A histidine in a loop sits at the centre of this site, and much of the binder gathers around it. An imidazole ring is an unusual thing to build on: it is aromatic, it can hydrogen-bond, and it can carry a positive charge. It belongs to an IPT/TIG domain-containing protein from Saccharothrix, and the sequence here may be just one domain of it.

Target sequence: MSQAPLSAPPIVAAFSSTAAPPSAAHLAAHPVAGQAGGEVRLSGEGFPAHGRVVFTFHGRPVGDTTADAVGRFAEVPVRVPESFGDAAPGTRFAIGATSGPVSAETRFVLTR

The binder is a nanobody, numbered straight along its chain rather than by an antibody scheme.

Starting binder sequence: EVQLVESGGGLVQAGGSLRLSCVASGIIVEEHTIAWYRQPPGNERDWVATIDDAFIEYADSVKGRFTVSRDNAKNTLYLQMNSLEPEDTATYYCWDVTTHIWGQGTLVTVSS

This is the structural model for those sequences.
Amino acid sequence: MSQAPLSAPPIVAAFSSTAAPPSAAHLAAHPVAGQAGGEVRLSGEGFPAHGRVVFTFHGRPVGDTTADAVGRFAEVPVRVPESFGDAAPGTRFAIGATSGPVSAETRFVLTR
Amino acid sequence: EVQLVESGGGLVQAGGSLRLSCVASGIIVEEHTIAWYRQPPGNERDWVATIDDAFIEYADSVKGRFTVSRDNAKNTLYLQMNSLEPEDTATYYCWDVTTHIWGQGTLVTVSS
């Protein structure tokens, strides 16, 4: 179950207005291509331990998780919003993960 | 330094219109994915719309009433809000999805 609505301090605190220092955070998606409405599993590292991590697809929130004691999460399912079925196949979108000042992105290719 | 500055908020009667501006510095808006979010009083921040060169998407609650556009010469995004309802009352923020920088917000109050 997603943590919608994004309770305080989820999205506001996760999206600092101050530029973050360089980060070693990484985000990976599996698969890296798929259809609107399809599932994508997200894994990451380098996030704040026990921190709330908010996921976005093209800037739209699609889910969240809590990083573990060592700043990692694995195989968290999110879905590509159905509305993206109107985009041309082959369009590249960013999937983002943000926790406080820490962020990472990966690319996702929309298929038919 | 990346900055986003929203303006154009105010008090408006239900059924009315407002246009919000998001003036950017430190980035070229044409090259970025930028979203509008809003936070109703006492509630969490909700996604409104996202725009970039590839795709424009709107939340269902505003589709057909709100339009996002860009003026690249002024490095500015706009949110045209028509047929405003009391439920549209919120602080509206622009968010540069690419750099993860938020604006300060502009308050819109829609009275019945």

Every structure and every outcome I describe was computed; none of it was measured in the laboratory.

The histidine is the target's His58. In the starting model, the binder's Thr50 and Asp52 both hydrogen-bonded to it, Thr50 through the histidine's backbone. The binder's Phe55 lay against His58, Phe84, Asp86, Ala87 and Phe93 of the target. Next door, the binder's Glu57 formed a salt bridge with the target's Arg60 and a hydrogen bond with Ser83. On the far side, the binder's His100 met Ser103 and Glu105. That was our first incumbent.

## Trial 1: D52P + V97M

D52P + V97M left the binder's predicted hold on the target far looser than the incumbent's, so the incumbent stayed. Asp52 had hydrogen-bonded to the target's His58, and Val97 had rested on Gly59. With both changed, the model could not place the binder with confidence. A proline side chain cannot make that hydrogen bond, which may be part of the reason, though V97M was never separated from it.

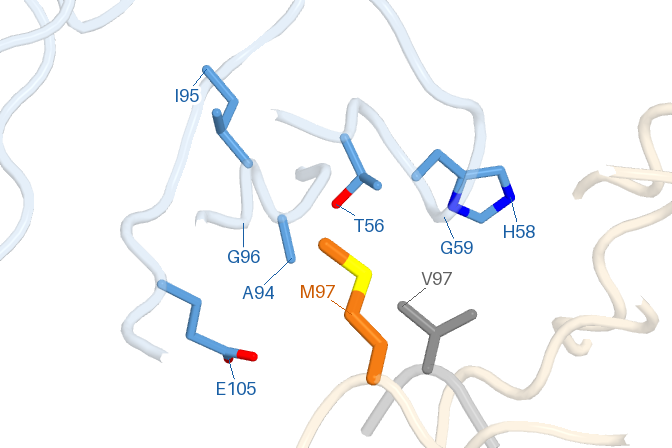
V97M on the binder, drawn with the target's Thr56, His58, Gly59 and Glu105 (old side chain gray, new one orange, target residues blue). Only one of the repeated predictions is pictured each time, with dashes for its possible hydrogen bonds; the discussion ignores those that don't recur across predictions.

## Trial 2: A35L + F55Y

We flagged A35L + F55Y as probably far looser than the incumbent, by prediction, and kept the incumbent. Ala35 had only grazed the target's Gly59, while Phe55 had covered His58, Phe84, Asp86, Ala87 and Phe93. No dependable placement came back. Perhaps the extra bulk of leucine was poorly accommodated, but the tyrosine's added hydroxyl remained just as much a suspect.

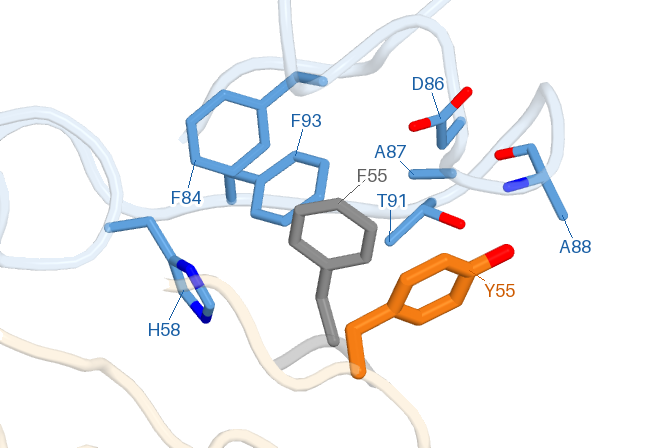
F55Y laid onto the earlier design's pose, with the target's His58, Phe84, Asp86, Ala87 and Phe93.

## Trial 3: E57G + T98D

Due to E57G + T98D, the predicted interaction was severely undermined, and the incumbent stood. Glu57 had held the target's Arg60 by a salt bridge, hydrogen-bonded to Ser83 and touched Phe84. Thr98 had made only slight contact with Glu105. The variant's pose was unreliable. Glycine has no side chain with which to replace any of Glu57's contacts, a likely contributor, although T98D also put a negative charge near Glu105.

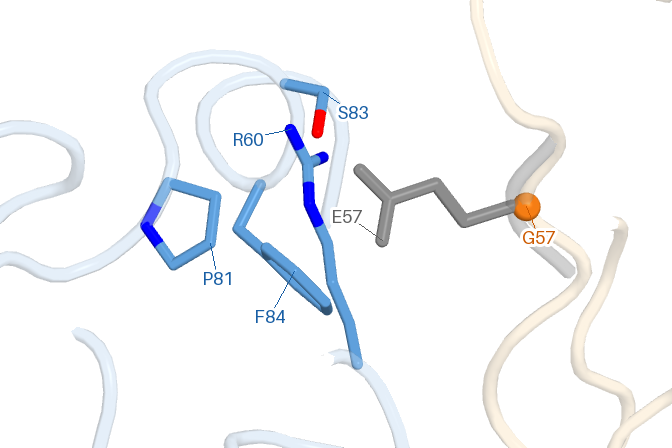
E57G laid onto the earlier design's pose, with the target's Arg60, Pro81, Ser83 and Phe84.

## Trial 4: T33L + D52T

Predicted binding by the T33L + D52T variant trailed that of the incumbent by a wide margin, so nothing was carried forward. Thr33 had lightly touched the target's His58, and Asp52 had both packed against it and hydrogen-bonded to it. The model settled on no trustworthy arrangement. Threonine is polar but uncharged, so the loss of a negative charge beside the histidine may have mattered; the pair does not tell us which edit did the harm.

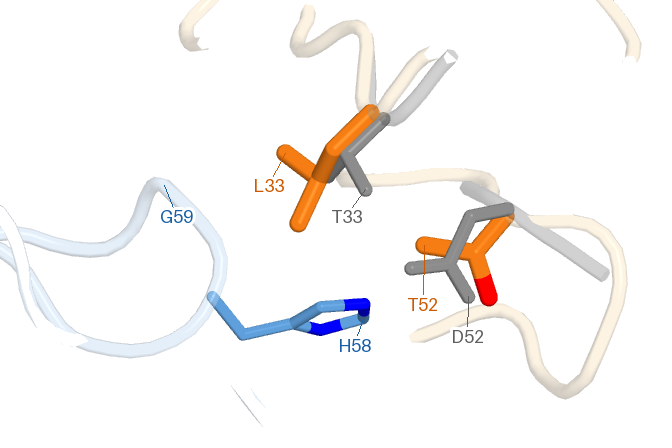
T33L and D52T laid onto the earlier design's pose, with the target's His58 and Gly59.

## Trial 5: T33S + F55D

When T33S + F55D was introduced into the incumbent, predicted binding declined sharply, and the incumbent remained. Thr33 was still a marginal contact with His58, whereas Phe55 was a broad one, reaching the target's Phe84, Asp86, Ala87 and Phe93 as well. The new binder had no clear resting place. My inference is that aspartate at 55 brought a negative charge towards the target's own Asp86, where like charges repel.

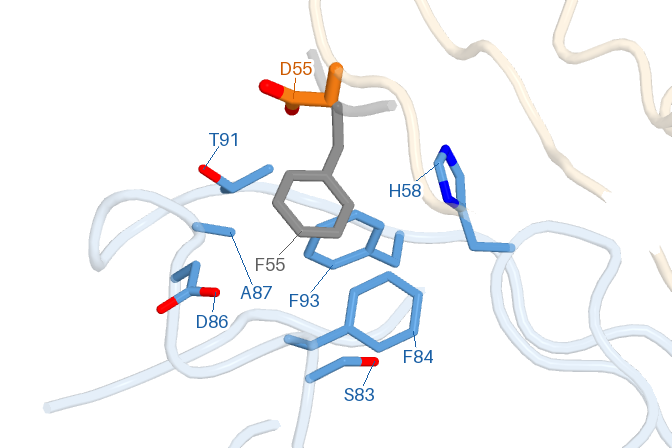
F55D laid onto the earlier design's pose, with the target's His58, Ser83, Phe84, Asp86 and Phe93.

## Trial 6: F55K + E57D

F55K + E57D left the binder's predicted hold on the target tighter than before, and this variant became the incumbent. Lys55 kept contact with the target's His58, Phe84 and Phe93, made a salt bridge with Asp86 and hydrogen-bonded to the backbone of Ser83. Asp57, shorter than glutamate, kept the salt bridge with Arg60, the hydrogen bond to Ser83 and the contact with Phe84. The binder's Ala54 now touched Phe93 too. Opposite charges plausibly helped at both positions, but the two edits arrived together and neither can claim the gain.

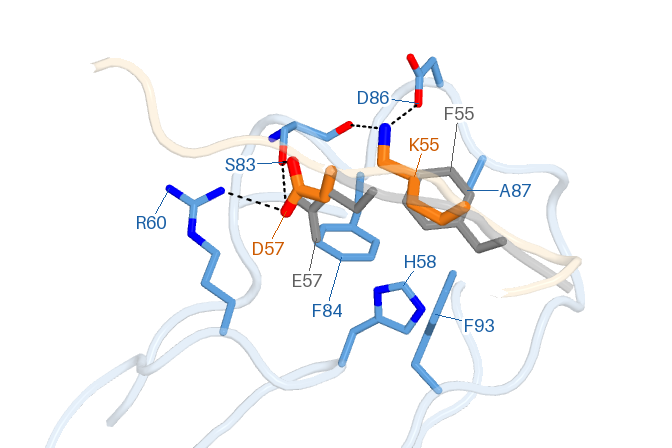
F55K and E57D on the binder, with the target's His58, Arg60, Ser83, Phe84, Asp86 and Phe93.

## Trial 7: D52N + T98P

We flagged D52N + T98P as probably looser than the incumbent, again by prediction: a plain loss, not a collapse. The incumbent stayed. This time there was an interface to read. Asn52 still packed against the target's His58 but no longer hydrogen-bonded to it, and position 98 still only brushed Glu105. The binder's Tyr37 lost Pro61, and Val97 lost Gly59. There were gains as well: Lys55's backbone hydrogen-bonded to His58, and His100 to Ser103. Asparagine is close to aspartate in size but has no charge, which may explain part of the decline.

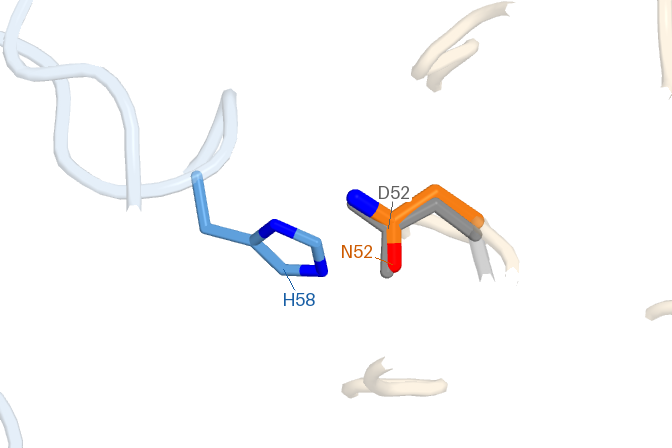
D52N on the binder, facing the target's His58.

## Trial 8: D57N + V97Q

Due to D57N + V97Q, the predicted interaction was badly undermined, and the incumbent was kept. Asp57 had been bonded to the target's Arg60 and Ser83, and Val97 had sat on Gly59. The model offered no pose worth trusting. Asparagine nearly matches aspartate in size but cannot form a salt bridge with Arg60, so lost charge is a reasonable suspicion. Glutamine at 97 clouds the reading.

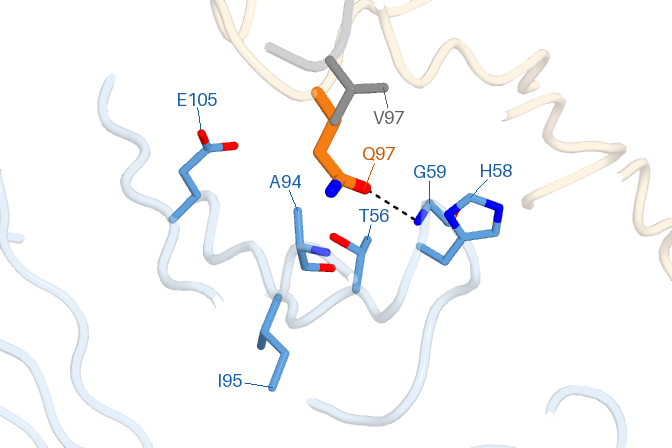
V97Q on the binder, with the target's Thr56, His58, Gly59, Ile95 and Glu105.

## Trial 9: D57P + T98L

Predicted binding by the D57P + T98L variant fell far behind that of the incumbent, which therefore stayed. The same Asp57 contacts were at stake, with Arg60, Ser83 and Phe84 of the target; Thr98 had little to lose beyond a faint touch on Glu105. Again the placement was uncertain. Proline has neither the charge nor the polar side chain that Asp57 used, and that probably counted.

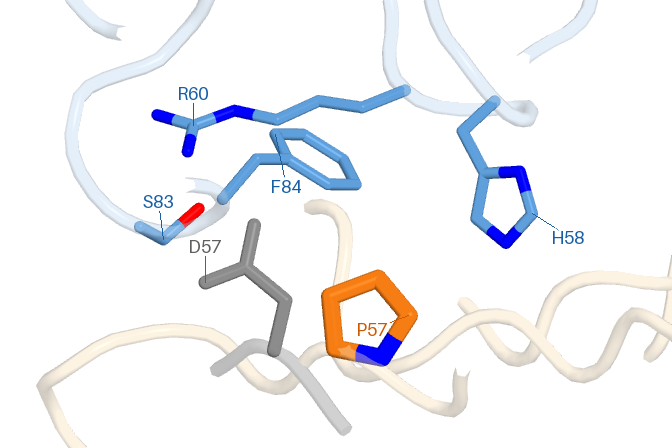
D57P on the binder, with the target's His58, Arg60, Ser83 and Phe84.

## Trial 10: D52Q + D57E

When D52Q + D57E went into the incumbent, predicted binding dropped steeply, and the incumbent held its place. This one is instructive. Glutamate at 57 was the starting residue, and there it had bridged to the target's Arg60, so missing charge at 57 cannot be the explanation. No firm pose emerged here. Either glutamate's extra length or the uncharged glutamine facing His58 could be responsible, and the contacts do not decide between them.

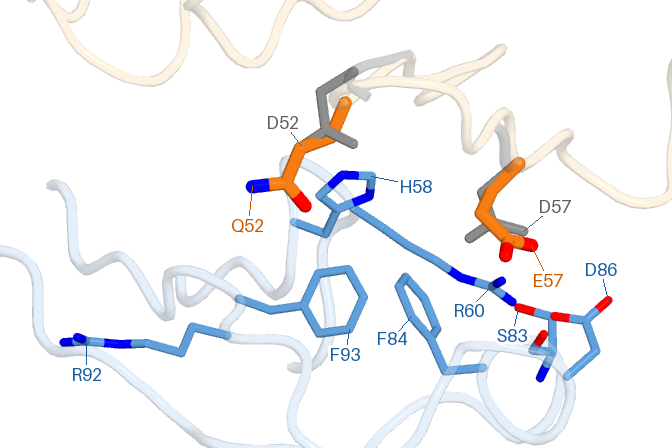
D52Q and D57E laid onto the earlier design's pose, with the target's His58, Arg60, Ser83 and Asp86.

## Trial 11: K55L + H100M

K55L + H100M left the predicted hold on the target much looser than the incumbent's, so the incumbent went on. Lys55 had its salt bridge with the target's Asp86 and its hydrogen bond to the backbone of Ser83; His100 packed against Ser103 and Glu105. The model lost its confidence in where the binder sat. Leucine is uncharged and could not keep the bridge to Asp86, a probable factor alongside the untested share of H100M.

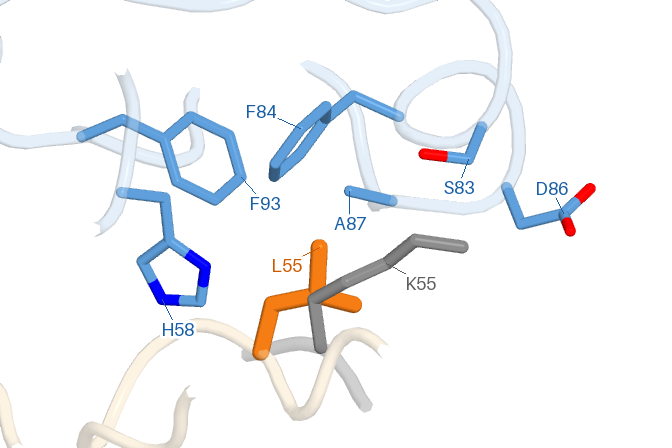
K55L on the binder, with the target's His58, Ser83, Phe84, Asp86 and Phe93.

## Trial 12: D57S + V97A

We flagged D57S + V97A as probably far looser than the incumbent, on the computed evidence, and made no change. Asp57 had again been the partner of the target's Arg60 and Ser83, and Val97 the neighbour of Gly59. The resulting pose could not be relied on. Serine is polar but small and uncharged, so it could not replace the salt bridge; alanine also trimmed the side chain at 97.

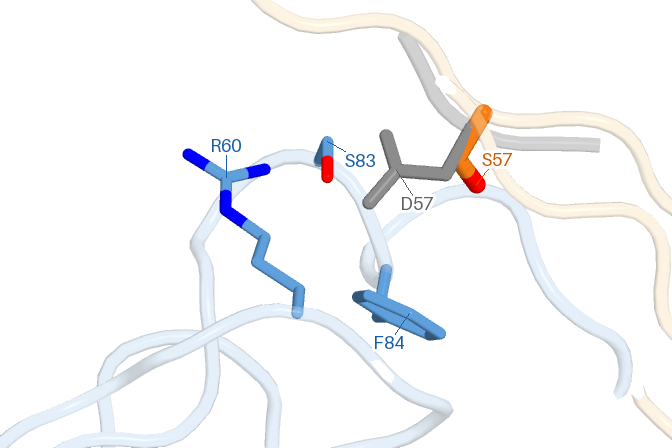
D57S laid onto the earlier design's pose, with the target's Arg60, Ser83 and Phe84.

## Trial 13: T50P + D57I

Due to T50P + D57I, the predicted interaction was heavily undermined, and the incumbent survived. Thr50's side chain had hydrogen-bonded to the backbone of the target's His58, while Asp57 had held Arg60 and Ser83. Neither arrangement could be confirmed in the variant. Both replacements have nonpolar side chains, which cannot make those polar contacts, and that is the simplest inference.

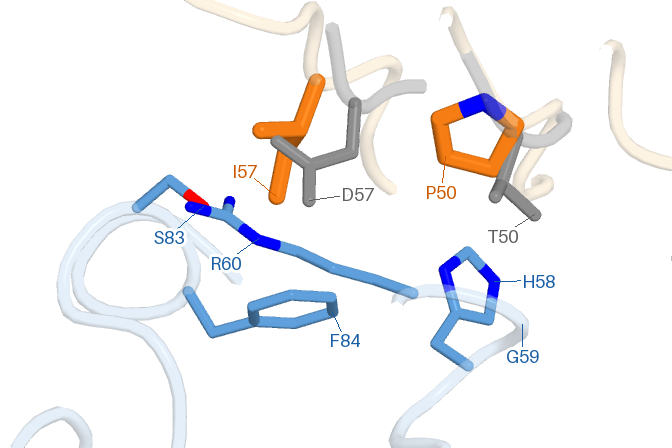
T50P and D57I laid onto the earlier design's pose, with the target's His58, Gly59, Arg60, Ser83 and Phe84.

## Trial 14: V29I + K55F

Predicted binding by the V29I + K55F variant surpassed that of the incumbent, and it took over. Residue 29 had no steady contact with the target before or after. Phe55 gave up lysine's salt bridge with Asp86 and its hydrogen bond to Ser83, but packed against His58, Phe84, Ala87 and Thr91. Ala54's contact with Phe93 also went. An aromatic ring may suit this largely nonpolar patch better than a charge does, though V29I could have contributed in a way the contacts do not reveal.

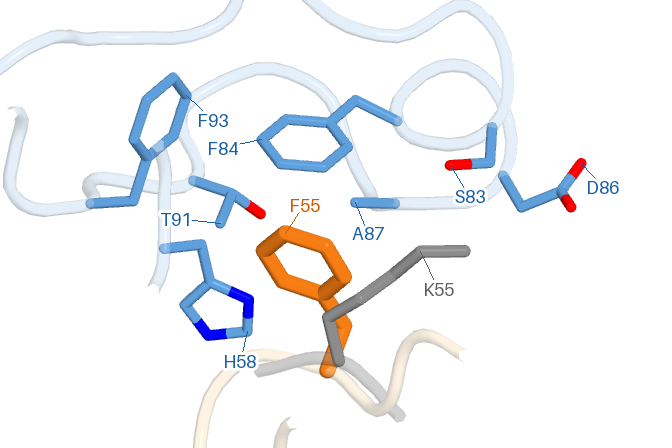
K55F on the binder, with the target's His58, Ser83, Phe84, Asp86, Ala87 and Thr91.

## Trial 15: F55L + V97I

When F55L + V97I was introduced into the incumbent, predicted binding declined greatly, so the incumbent stayed. Leu55 still reached the target's His58 and Phe84 and picked up Phe93, but lost Ala87 and Thr91. Ile97 kept Gly59. Elsewhere the binder's Tyr37 let go of Pro61, and Trp95 of Thr56. Leucine is greasy but not aromatic, so the missing ring may matter; still, these modest contact changes do not fully account for so large a drop.

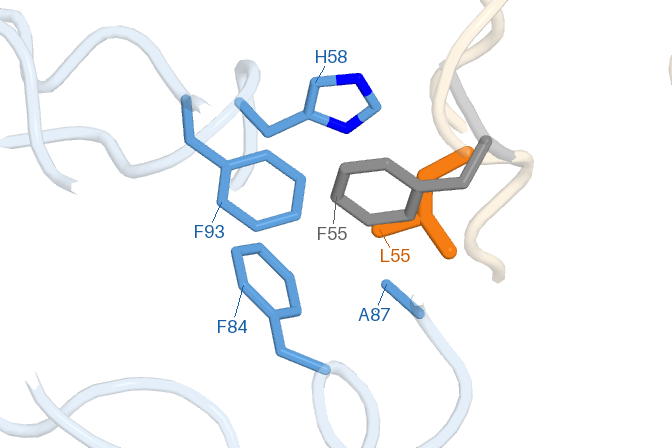
F55L, with the old binder laid onto the new pose, beside the target's His58, Phe84, Ala87 and Phe93.

## Trial 16: T33S + H100L

T33S + H100L left the predicted hold on the target far looser than the incumbent's, and the incumbent was retained. By now Thr33 packed against the target's His58, and His100 hydrogen-bonded to both Ser103 and Glu105. The variant gave no settled pose. Leucine's side chain cannot hydrogen-bond, which probably hurt at 100, but the serine may have played its part.

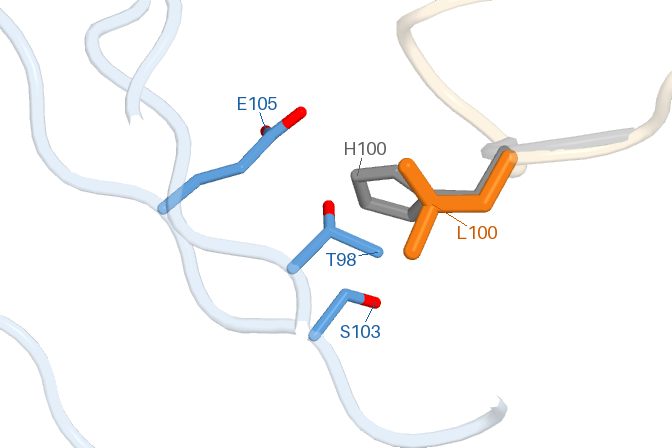
H100L laid onto the earlier design's pose, with the target's Thr98, Ser103 and Glu105.

## Trial 17: D52L + V97K

We flagged D52L + V97K as probably much looser than the incumbent, once more a prediction, and left the incumbent alone. Asp52 had been hydrogen-bonded to the target's His58; Val97 had packed on Gly59. Confidence in the pose vanished. Leucine offers His58 neither charge nor a hydrogen bond, a plausible cause, while lysine put a long charged chain where a small nonpolar one had been.

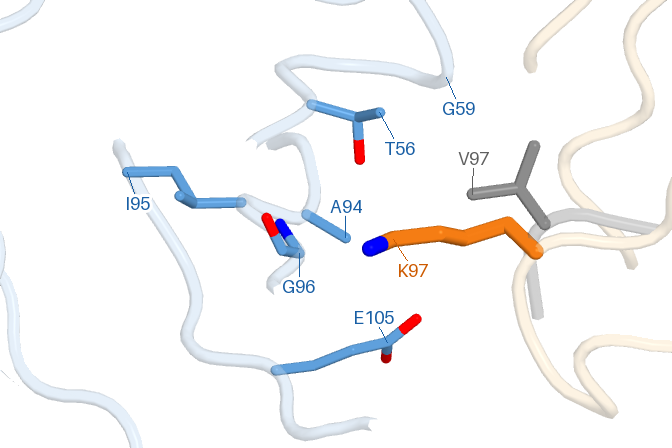
V97K laid onto the earlier design's pose, with the target's Thr56, Gly59, Ile95 and Glu105.

## Trial 18: T50Y + F55I

Due to T50Y + F55I, the predicted interaction was gravely undermined, and the incumbent was unchanged. Thr50 had made its hydrogen bond to the backbone of the target's His58, and Phe55 had covered His58, Phe84, Ala87 and Thr91. The model could not commit to a position for the variant. Tyrosine is far larger than threonine and may simply have crowded the site, though isoleucine also removed the ring at 55.

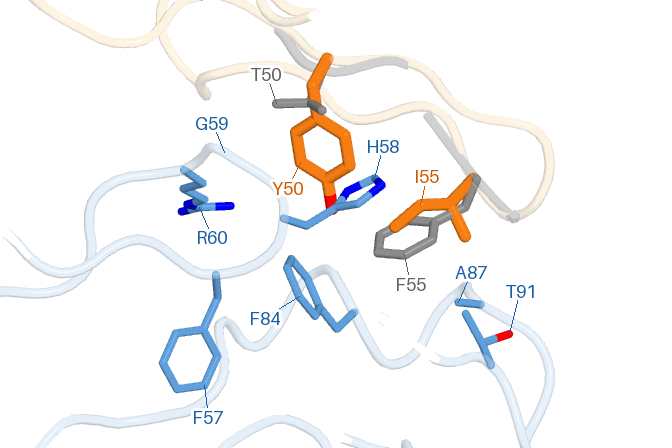
T50Y and F55I laid onto the earlier design's pose, with the target's His58, Gly59, Phe84, Ala87 and Thr91.

## Trial 19: A54L + D57L

Predicted binding by the A54L + D57L variant trailed that of the incumbent by a long way, so the incumbent was kept. Ala54 had barely met the target's Thr91, whereas Asp57 had its salt bridge with Arg60, its hydrogen bond to Ser83 and its contact with Phe84. No credible pose followed. Leucine could not replace the charge at 57, the likelier loss, but A54L was not tested apart from it.

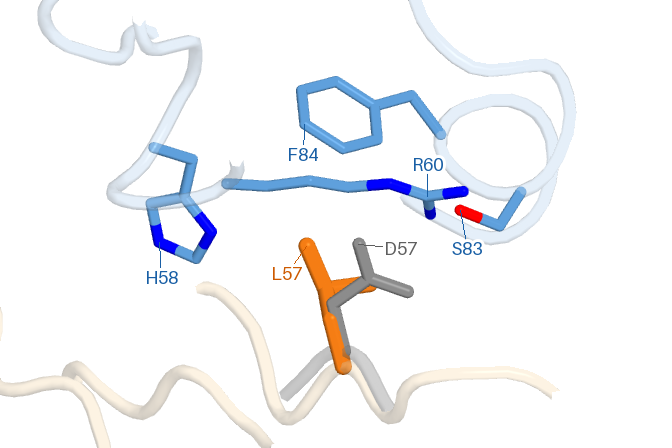
D57L laid onto the earlier design's pose, with the target's His58, Arg60, Ser83 and Phe84.

## What this target wants

The overall best was the V29I + K55F variant from trial 14, predicted to bind far better than the starting design.

Final binder sequence: EVQLVESGGGLVQAGGSLRLSCVASGIIIEEHTIAWYRQPPGNERDWVATIDDAFIDYADSVKGRFTVSRDNAKNTLYLQMNSLEPEDTATYYCWDVTTHIWGQGTLVTVSS

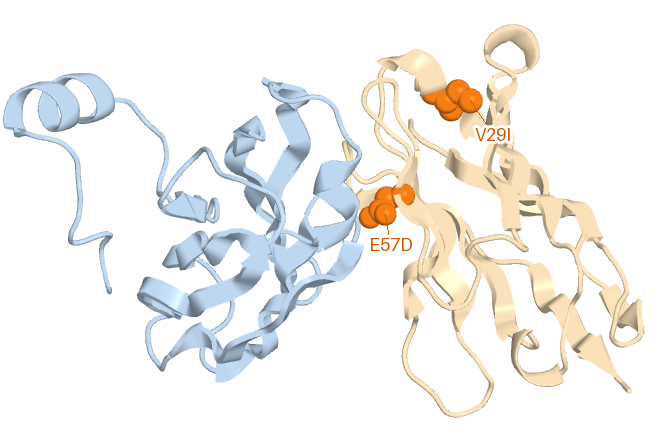
The whole final complex, target pale blue and binder pale orange, with the side chains that differ from the start, Ile29 and Asp57, as orange spheres.

Phenylalanine left position 55 and came back, so only V29I and E57D separate the final binder from the start. That points to aspartate at 57, but V29I was never isolated.

The predictions favored a short, negatively charged side chain at 57, facing the target's Arg60 and Ser83. Uncharged replacements there all fared far worse, and so did a return to glutamate, each time with a second edit alongside. At 52, aspartate against His58 was favored; asparagine, in its pair, cost least. At 50, threonine kept its hydrogen bond to His58's backbone, and neither proline nor tyrosine came through.

At 55, an aromatic, nonpolar phenylalanine was favored over the patch formed by His58, Phe84, Ala87 and Thr91. Lysine was workable with Asp86 nearby; aspartate, leucine, isoleucine and tyrosine all appeared in losing pairs. At 100, histidine suited Ser103 and Glu105 better than methionine or leucine appeared to. Valine at 97, against Gly59, outlasted smaller, larger and charged substitutes, though always in pairs.

The binder's Tyr37, Trp47 and Trp95 also lined the final interface, and Glu44 formed a salt bridge with the target's Arg52. Those went untested, so keeping them is the cautious choice. What the predictions advise against is removing the charge at 52 or 57, placing a negative charge at 55, or giving up the polar contacts at 50 and 100.